Reworking a minibinder against a NUDIX hydrolase

The starting design was a 73-residue minibinder that lay against its target, a NUDIX hydrolase, with an N-terminal loop and two helices. Every structure and outcome described here reflects a computational prediction of the interface, and none was measured in a lab.

Target sequence: MVLRRVRHSAPSGRSSKWTSSRTFSVFCGCEYTATAAPTMGPVSHYCVNCGTPLEPRIVEERELEACPRCPFILWHDPKVVTMVVVVDERGDVVVGRRGIEPGYGLWCLPGGYVNDDEDPADSAMRECREEIGVDVEITGLLGVYHIRKRDAPSMVGIGYRARLRPGEVPAAGSEMLEIATFRADRLPDLVFTSHRQAMRDWLATWEQSALETT

Starting binder sequence: RPLILDEDELKEMLEVLKKYLDENGGDKELLKEAVESFKRSVKNAGIPDPEDFFKEVDSFYNSVMLSVALANS

The two are predicted to dock like this:
Amino acid sequence: MVLRRVRHSAPSGRSSKWTSSRTFSVFCGCEYTATAAPTMGPVSHYCVNCGTPLEPRIVEERELEACPRCPFILWHDPKVVTMVVVVDERGDVVVGRRGIEPGYGLWCLPGGYVNDDEDPADSAMRECREEIGVDVEITGLLGVYHIRKRDAPSMVGIGYRARLRPGEVPAAGSEMLEIATFRADRLPDLVFTSHRQAMRDWLATWEQSALETT
Amino acid sequence: RPLILDEDELKEMLEVLKKYLDENGGDKELLKEAVESFKRSVKNAGIPDPEDFFKEVDSFYNSVMLSVALANS
């Protein structure tokens, strides 16, 4: 099979950097190099139903990838995660030092992706069991957070308030190097923006409650 | 499943990492692993020009390690 090789000429190359995509198809030295569009990298996605490479399509005023052979559309629904502010009997906040990427060695709240077969509160409790080794009591909703990303699909974070059950002692799960508690006025910087936002909101309500008590 | 950060998130993470390194310079093995993990997160993000992140984190790490070495001599 002889491929047409008119894909690479003077505009900037499809280099090792995808985003510098102004160059030509190179392998066979083909001559029709006057494309206005960048040389595309590898096919981004294939249809899960039939294996056909997906193609751009305008769907509900958005450019999405869709299958040209079957009804499949690659919707960009955000993933849902939980983040849990767990307090002990003293009111100190339980946090974990990450043993996985991203943010290895840095502090985070317990949490993770919500599975499609569980309530988000159940997901939050499961993540605490997995990551900090305890069953927690969810005591309320802290907030819902849009985790906006510039060049990737956004996420939605659900922040929960929780407390340790009596007698429960947190312990690091396989994804944590260490679990620790901190006073509200001595919290470490958390690695993720959404966790820092959730902690600011928690602190605002904690400070209000302390004022009302005194 | 892998959490992929964007460039803005990586900039914020770098600042948290710098503060962590500056505060915890005595655990060299852990700090080196945290730096290497940050570099992998930059690579996984697929940003156009990751070298500035690599240079900045390496420069900061080396500065911290030099300060620790001088304080111990």

In the binder's loop, L3 rested against target P102, M155 and F192. The first helix set M13, V16, L17 and Y20 on a patch around target L106 and V191, while its acidic residues paired with target K149, R150 and R196. The second helix met target E101 and Y104.

Trial 1 made the substitutions P2->Y/V16->I in the binder and came out ahead of the starting design in the prediction. P2 had grazed target Y113, and the tyrosine found no lasting partner. I16 kept valine's place against target D189 and V191, while binder Y20 settled onto target R97. The larger isoleucine may have filled the patch better, though neither substitution was tested alone. This became the best design so far.

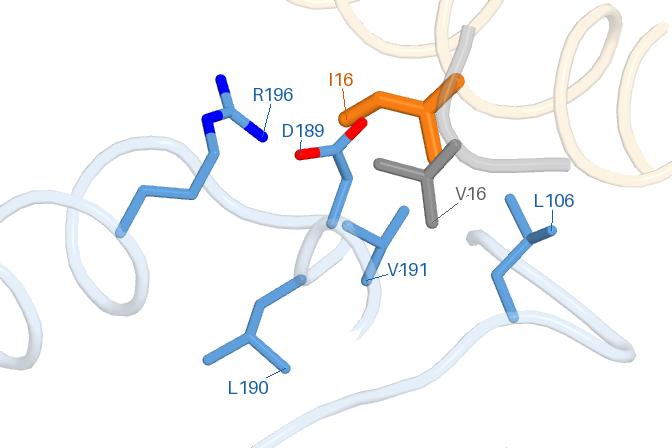
Binder V16->I near target L106, D189 and V191, with the old side chain in gray, the new one in orange and target residues in blue. Here and below, any dashes link polar atoms that lie close in one sampled model; some don't hold up in repeat predictions, and the text doesn't count them.

Trial 2, R1->K/L3->R/E33->P, was predicted to destabilize the complex relative to the best design so far. The binder shifted, and R3 only brushed target P102 and Y113, giving up leucine's contacts with target M155 and F192. K1 had little hold on target Y113, and P33 lost glutamate's hydrogen bond to target Y104. A charge on a greasy patch and a proline in a helix were both plausible costs.

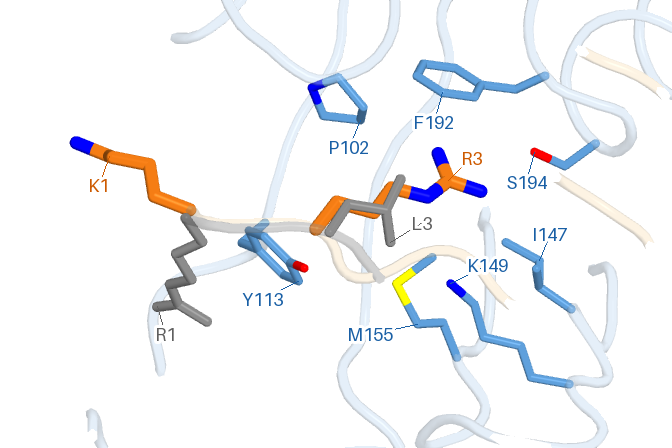
Binder R1->K/L3->R with target P102, Y113, M155 and F192.

With R40->G/S41->T in trial 3, predicted affinity was lower. Glycine removed the salt bridge from binder R40 to target E101, and the pose moved. T41 leaned more fully on target P102 than serine had, which apparently did not make up for the lost charge pair or for glycine's tendency to loosen helices.

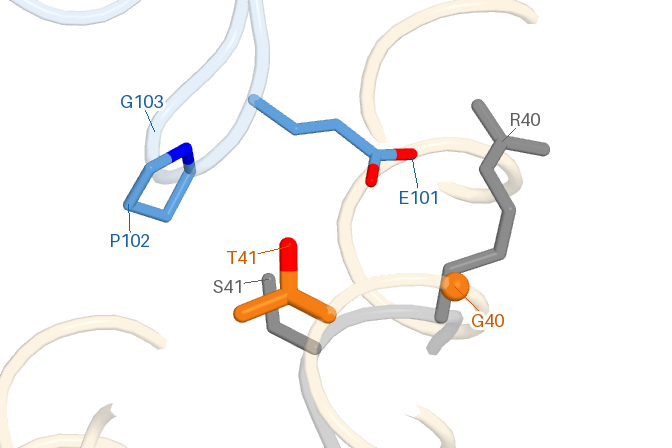
Binder R40->G/S41->T beside target E101, P102 and G103.

Trial 4 tried L5->V/E12->G, which was expected to hurt. Valine still reached target P102, but G12 offered nothing to replace glutamate's hydrogen bond to target T193 and salt bridge with target R196. The binder moved, and its M13 left target G103. The missing polar contacts seem the likelier cause.

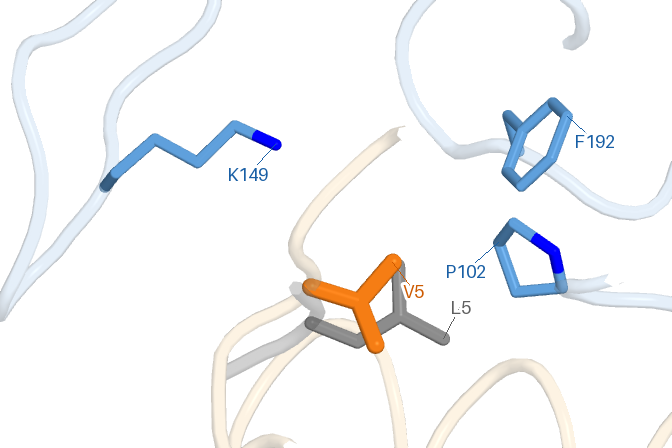
Binder L5->V with target P102, K149 and F192.

In trial 5, E9->A/E12->D came out far behind in the prediction. The variant could not be placed reliably, so its contacts are unknown. Binder E9 and E12 had formed salt bridges with target K149 and R196, respectively. Alanine cannot make such a pair, and aspartate, although still negative, may have been too short to stand in for glutamate.

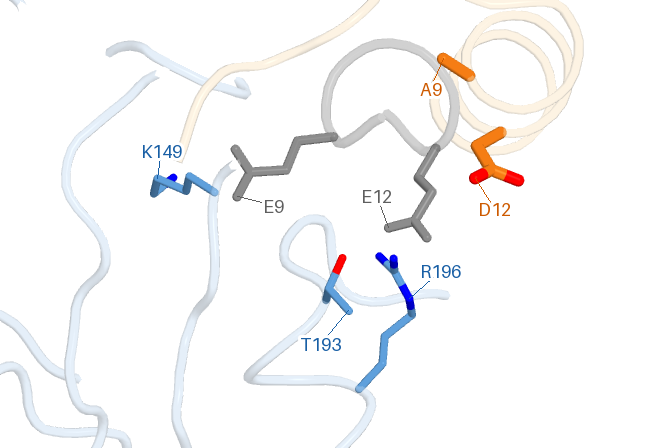
Binder E9->A/E12->D, overlaid on the earlier design's pose, with target K149, T193 and R196.

Trial 6 combined L3->F/I4->P/E33->K and was predicted to stabilize the complex. F3 took over leucine's contacts with target P102, M155 and F192, a nonpolar cluster that plausibly suits an aromatic ring. P4 kept the backbone hydrogen bond to target K149 and may have stiffened the loop, while K33 stayed on target Y104 without the old hydrogen bond. As the pose adjusted, binder Y2 reached target P102 and Y113, and binder D6 met target D151. All three substitutions were carried forward, with their individual shares unresolved.

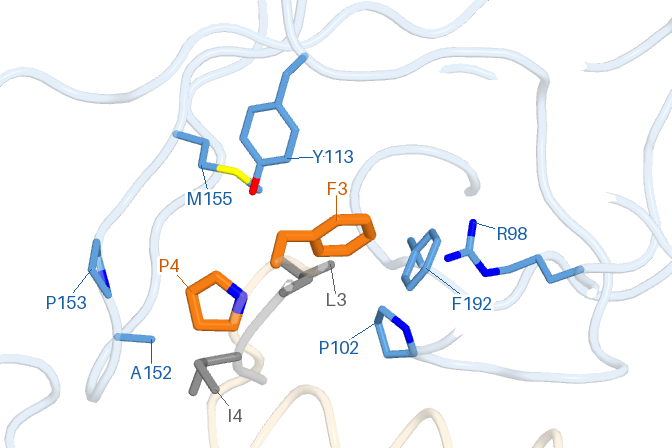
Binder L3->F/I4->P among target P102, A152, M155 and F192.

Trial 7 introduced M13->E/V42->I, and predicted affinity fell sharply. M13 had lain against target G103 and V191, whereas glutamate kept only V191. In the altered pose, binder F3 and L5 both came off target P102. Binder position 42 had no stable contact before or after, so the likelier problem was a charge pushed into a nonpolar part of the interface.

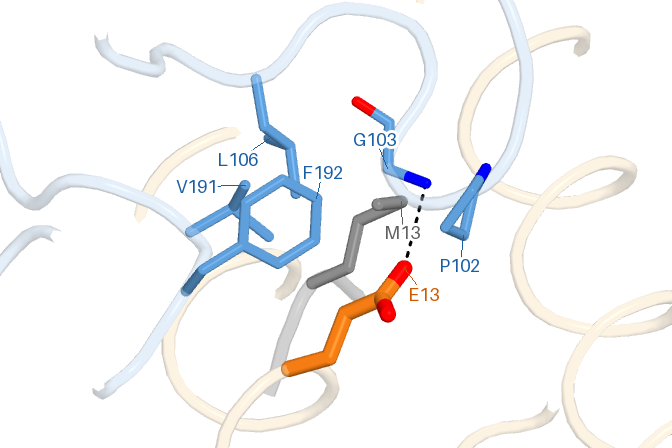
Binder M13->E near target G103, L106 and V191.

Y20->W/S37->I, in trial 8, was expected to hurt badly. The prediction offered no dependable placement for this binder. Y20 had hydrogen bonded to target R97 and rested on target L106, and S37 had hydrogen bonded to the backbone of target Y104. Each replacement added bulk and removed a hydroxyl, so either could have spoiled the fit.

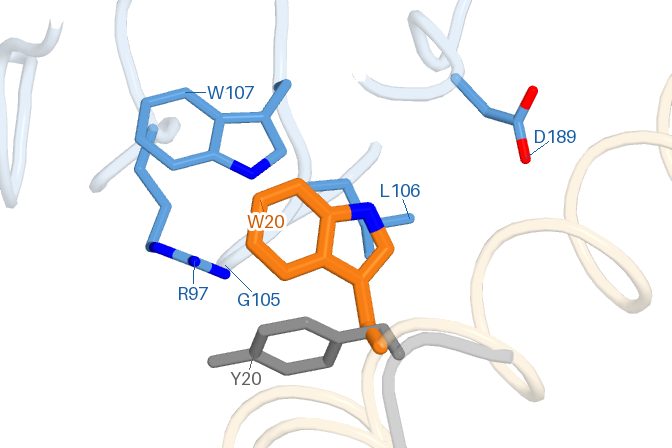
Binder Y20->W, overlaid on the earlier design's pose, with target R97, L106 and W107.

Trial 9 made L30->E/A34->M, and predicted affinity was higher. E30 traded leucine's contact with target Y104 for a salt bridge with target R97. Where A34 had hardly reached the target, methionine stretched across its Y104, G105 and L106. Binder S37 switched its hydrogen bond from target Y104 to E101, and the loop gave up some of its recent contacts. The added charge pair and buried surface probably outweighed those losses, and both substitutions joined the best design so far.

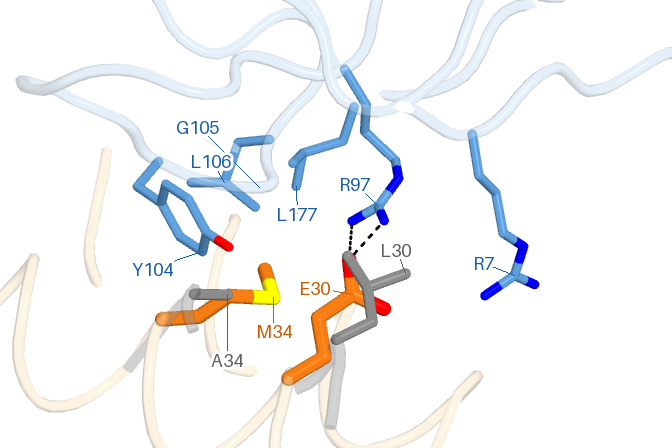
Binder L30->E/A34->M with target R97, Y104, G105 and L106.

Trial 10, L5->K/Y20->V, was predicted to destabilize the complex severely. K5 lost leucine's contact with target P102. V20 still touched target L106 but had neither the reach nor the hydroxyl to engage target R97. The binder shifted, and its R1 and Y2 lost contacts too, so the damage extended along the loop.

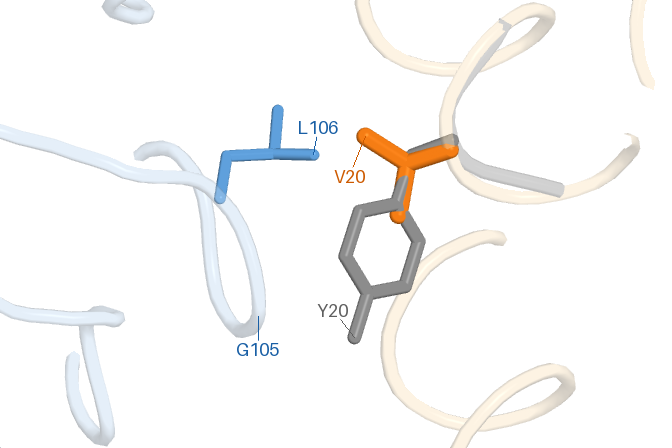
Binder Y20->V near target G105 and L106, with the old binder overlaid on the new pose.

In trial 11, I16->E/R40->H fell well behind in the prediction. I16 had nestled against target L106, D189 and V191. Glutamate found a salt bridge with target R196, but it also sat close to the negative D189. H40 replaced the salt bridge to target E101 with a hydrogen bond, and binder F3 slid off target P102 and F192. A new charge pair was apparently poor compensation for repulsion and lost nonpolar contact.

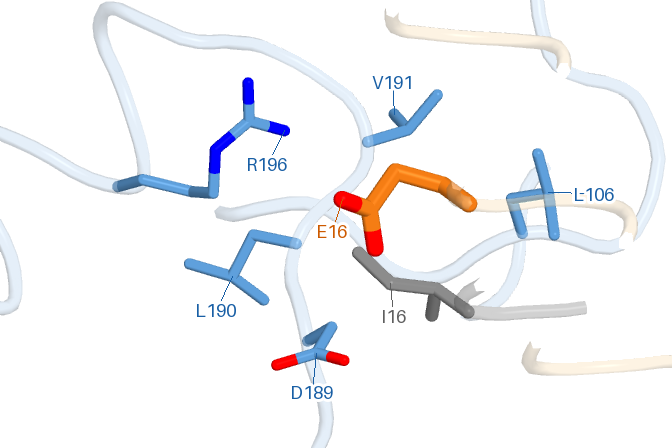
Binder I16->E among target L106, D189, V191 and R196.

Trial 12 tried R1->G/K33->E and left predicted affinity about the same. G1 gave up arginine's contact with target Y113, while position 33 lay against target Y104 with either charge. Neither the first side chain nor that charge appeared to matter much, and the best design so far stayed as it was.

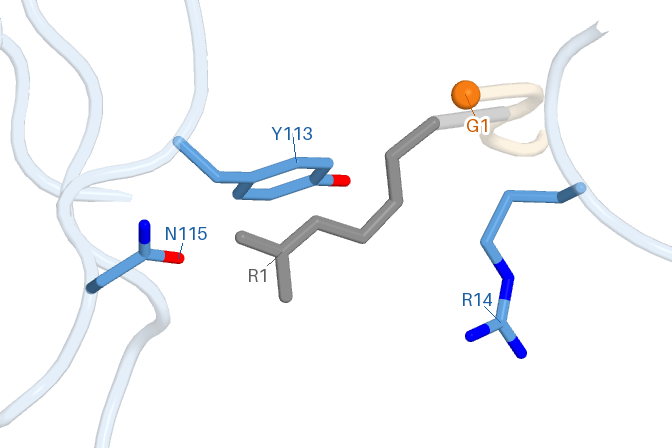
Binder R1->G with target R14, Y113 and N115.

F3->P/L17->G/E30->P, in trial 13, was expected to hurt. P3 touched target K149 and M155 but lost the ring's contacts with target P102 and F192. G17 scarcely reached target L106, and P30 dropped the salt bridge with target R97. New contacts from binder R1 and Y2 did not rescue the shifted pose. Glycine and proline may also have weakened their helices.

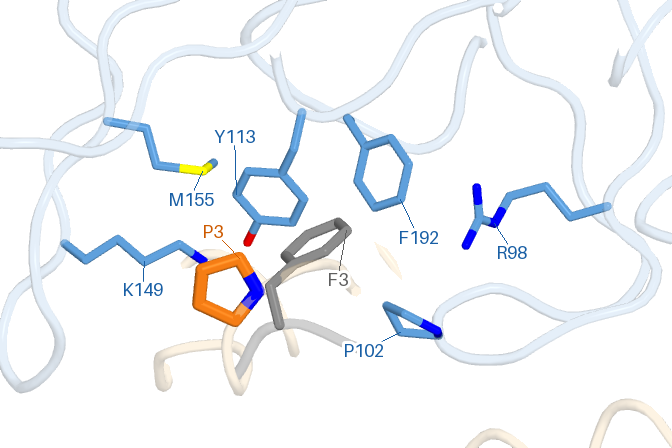
Binder F3->P near target P102, K149, M155 and F192.

Trial 14 paired L5->E/Y20->V and came out behind in the prediction. V20 again kept target L106 and lost target R97, while E5 only skimmed target P102 and K149. The setback was smaller than in trial 10, which differed only in having lysine at position 5. Glutamate may be the more tolerable charge near target K149, though neither preserved leucine's fit against P102.

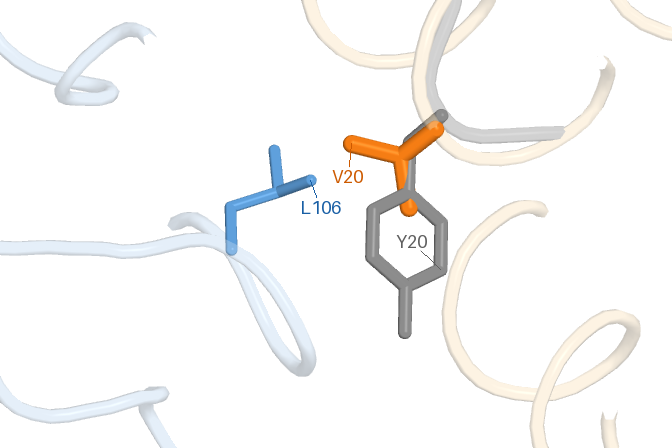
Binder Y20->V beside target L106, with the old binder overlaid on the new pose.

In trial 15, D8->L/K33->V came out roughly level in the prediction. L8 abandoned the salt bridge with target R150, and V33 stayed on target Y104 as lysine had. Binder Y2 gained a backbone hydrogen bond to target Y113, and binder F3 reached target K149. Either the salt bridge was worth little or these gains offset it. The substitutions were not kept.

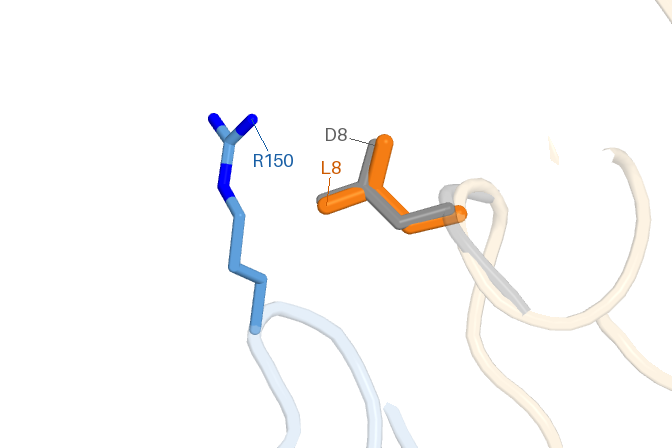
Binder D8->L beside target R150.

Trial 16 made F3->S/D8->E/M13->F, and predicted affinity dropped. S3 touched target K149 in place of the cluster of P102, M155 and F192. E8 did not hold target R150, although binder E7 picked it up. F13 added target L106 to methionine's contacts, but the binder moved and its L5 left target P102. Losing the ring at position 3 is a reasonable, though unisolated, explanation.

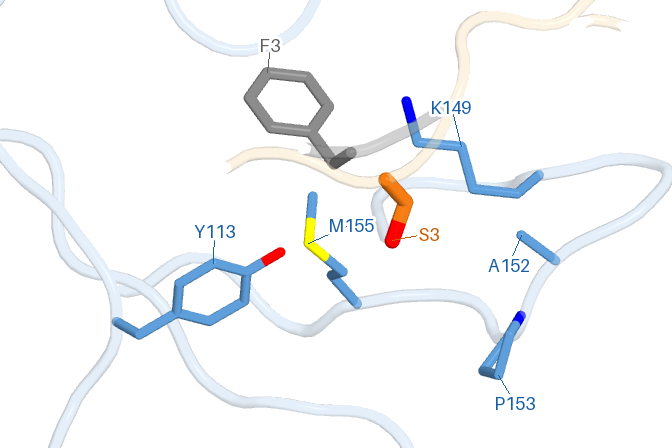
Binder F3->S near target Y113, K149 and M155, with the old binder overlaid on the new pose.

Trial 17, D6->M/E12->L, was predicted to destabilize the complex. M6 lay along target R148, K149 and R150 without aspartate's hydrogen bond to the R150 backbone. L12 touched target R196 but could neither pair with its charge nor hydrogen bond to target T193. Binder F3 and L5 also lost contacts as the pose changed. On this basic stretch of the target, greasy contact seemed a poor substitute for polar bonds.

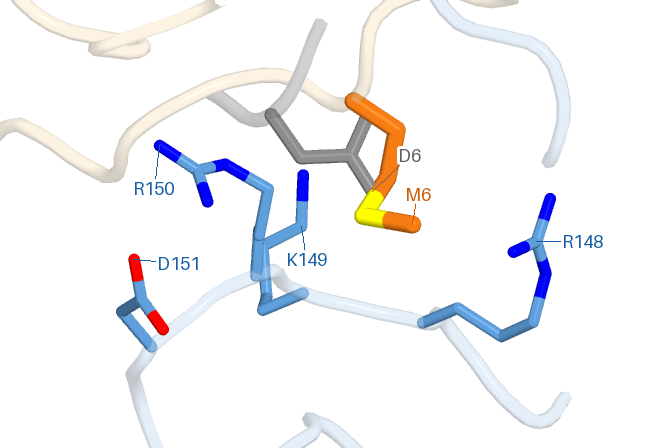
Binder D6->M with target R148, K149, R150 and D151.

In trial 18, L17->Y/E30->L came out behind in the prediction. Y17 kept target L106 and added contact with target G103 and a hydrogen bond to the backbone of target Y104. L30 returned to target Y104 at the expense of the salt bridge with target R97. That loss may have been responsible, or the larger tyrosine may have nudged the binder into a poorer position.

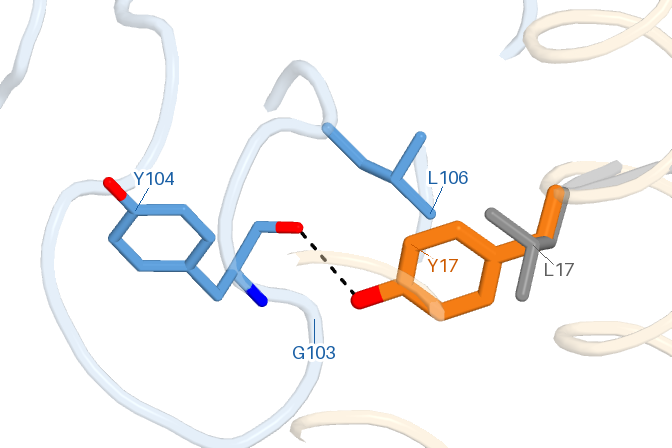
Binder L17->Y near target G103, Y104 and L106, with the old binder overlaid on the new pose.

The overall best was the design from trial 9, which carried P2->Y/L3->F/I4->P/V16->I/L30->E/E33->K/A34->M. It came out far ahead of the start in the prediction, with a confidently modelled interface.

Final binder sequence: RYFPLDEDELKEMLEILKKYLDENGGDKEELKKMVESFKRSVKNAGIPDPEDFFKEVDSFYNSVMLSVALANS

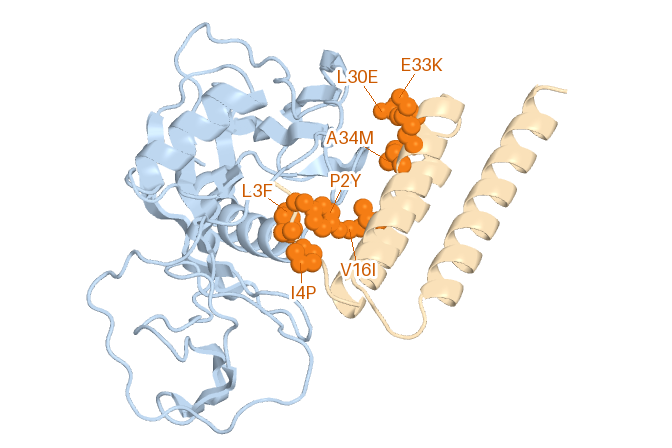
The whole final complex, with the target in pale blue, the binder in pale orange and side chains that differ from the start as orange spheres.

For this target, the predictions favor a nonpolar center with well-matched polar contacts around it, although substitutions always came in groups and single-position lessons remain inferences. In the binder's loop, they favor phenylalanine at 3 against target P102, M155 and F192, with proline at 4 and leucine at 5. On the helices, they favor hydrophobic residues at 13, 16, 17 and 34, covering target G103 to L106 and V191, and tyrosine at 20, which reaches both target L106 and R97.

Around that center, the favored binder has acidic residues at 6 and 9 by target K149 and R150, glutamate at 12 for target T193 and R196, and glutamate at 30 for target R97. Its serine at 37 and arginine at 40 face target E101. Binder positions 1, 8 and 33 look more forgiving. The predictions argue against charges at 3, 5, 13 or 16, against shrinking the rings at 3 and 20, against replacing E12, and against putting glycine or proline into the contacting helices.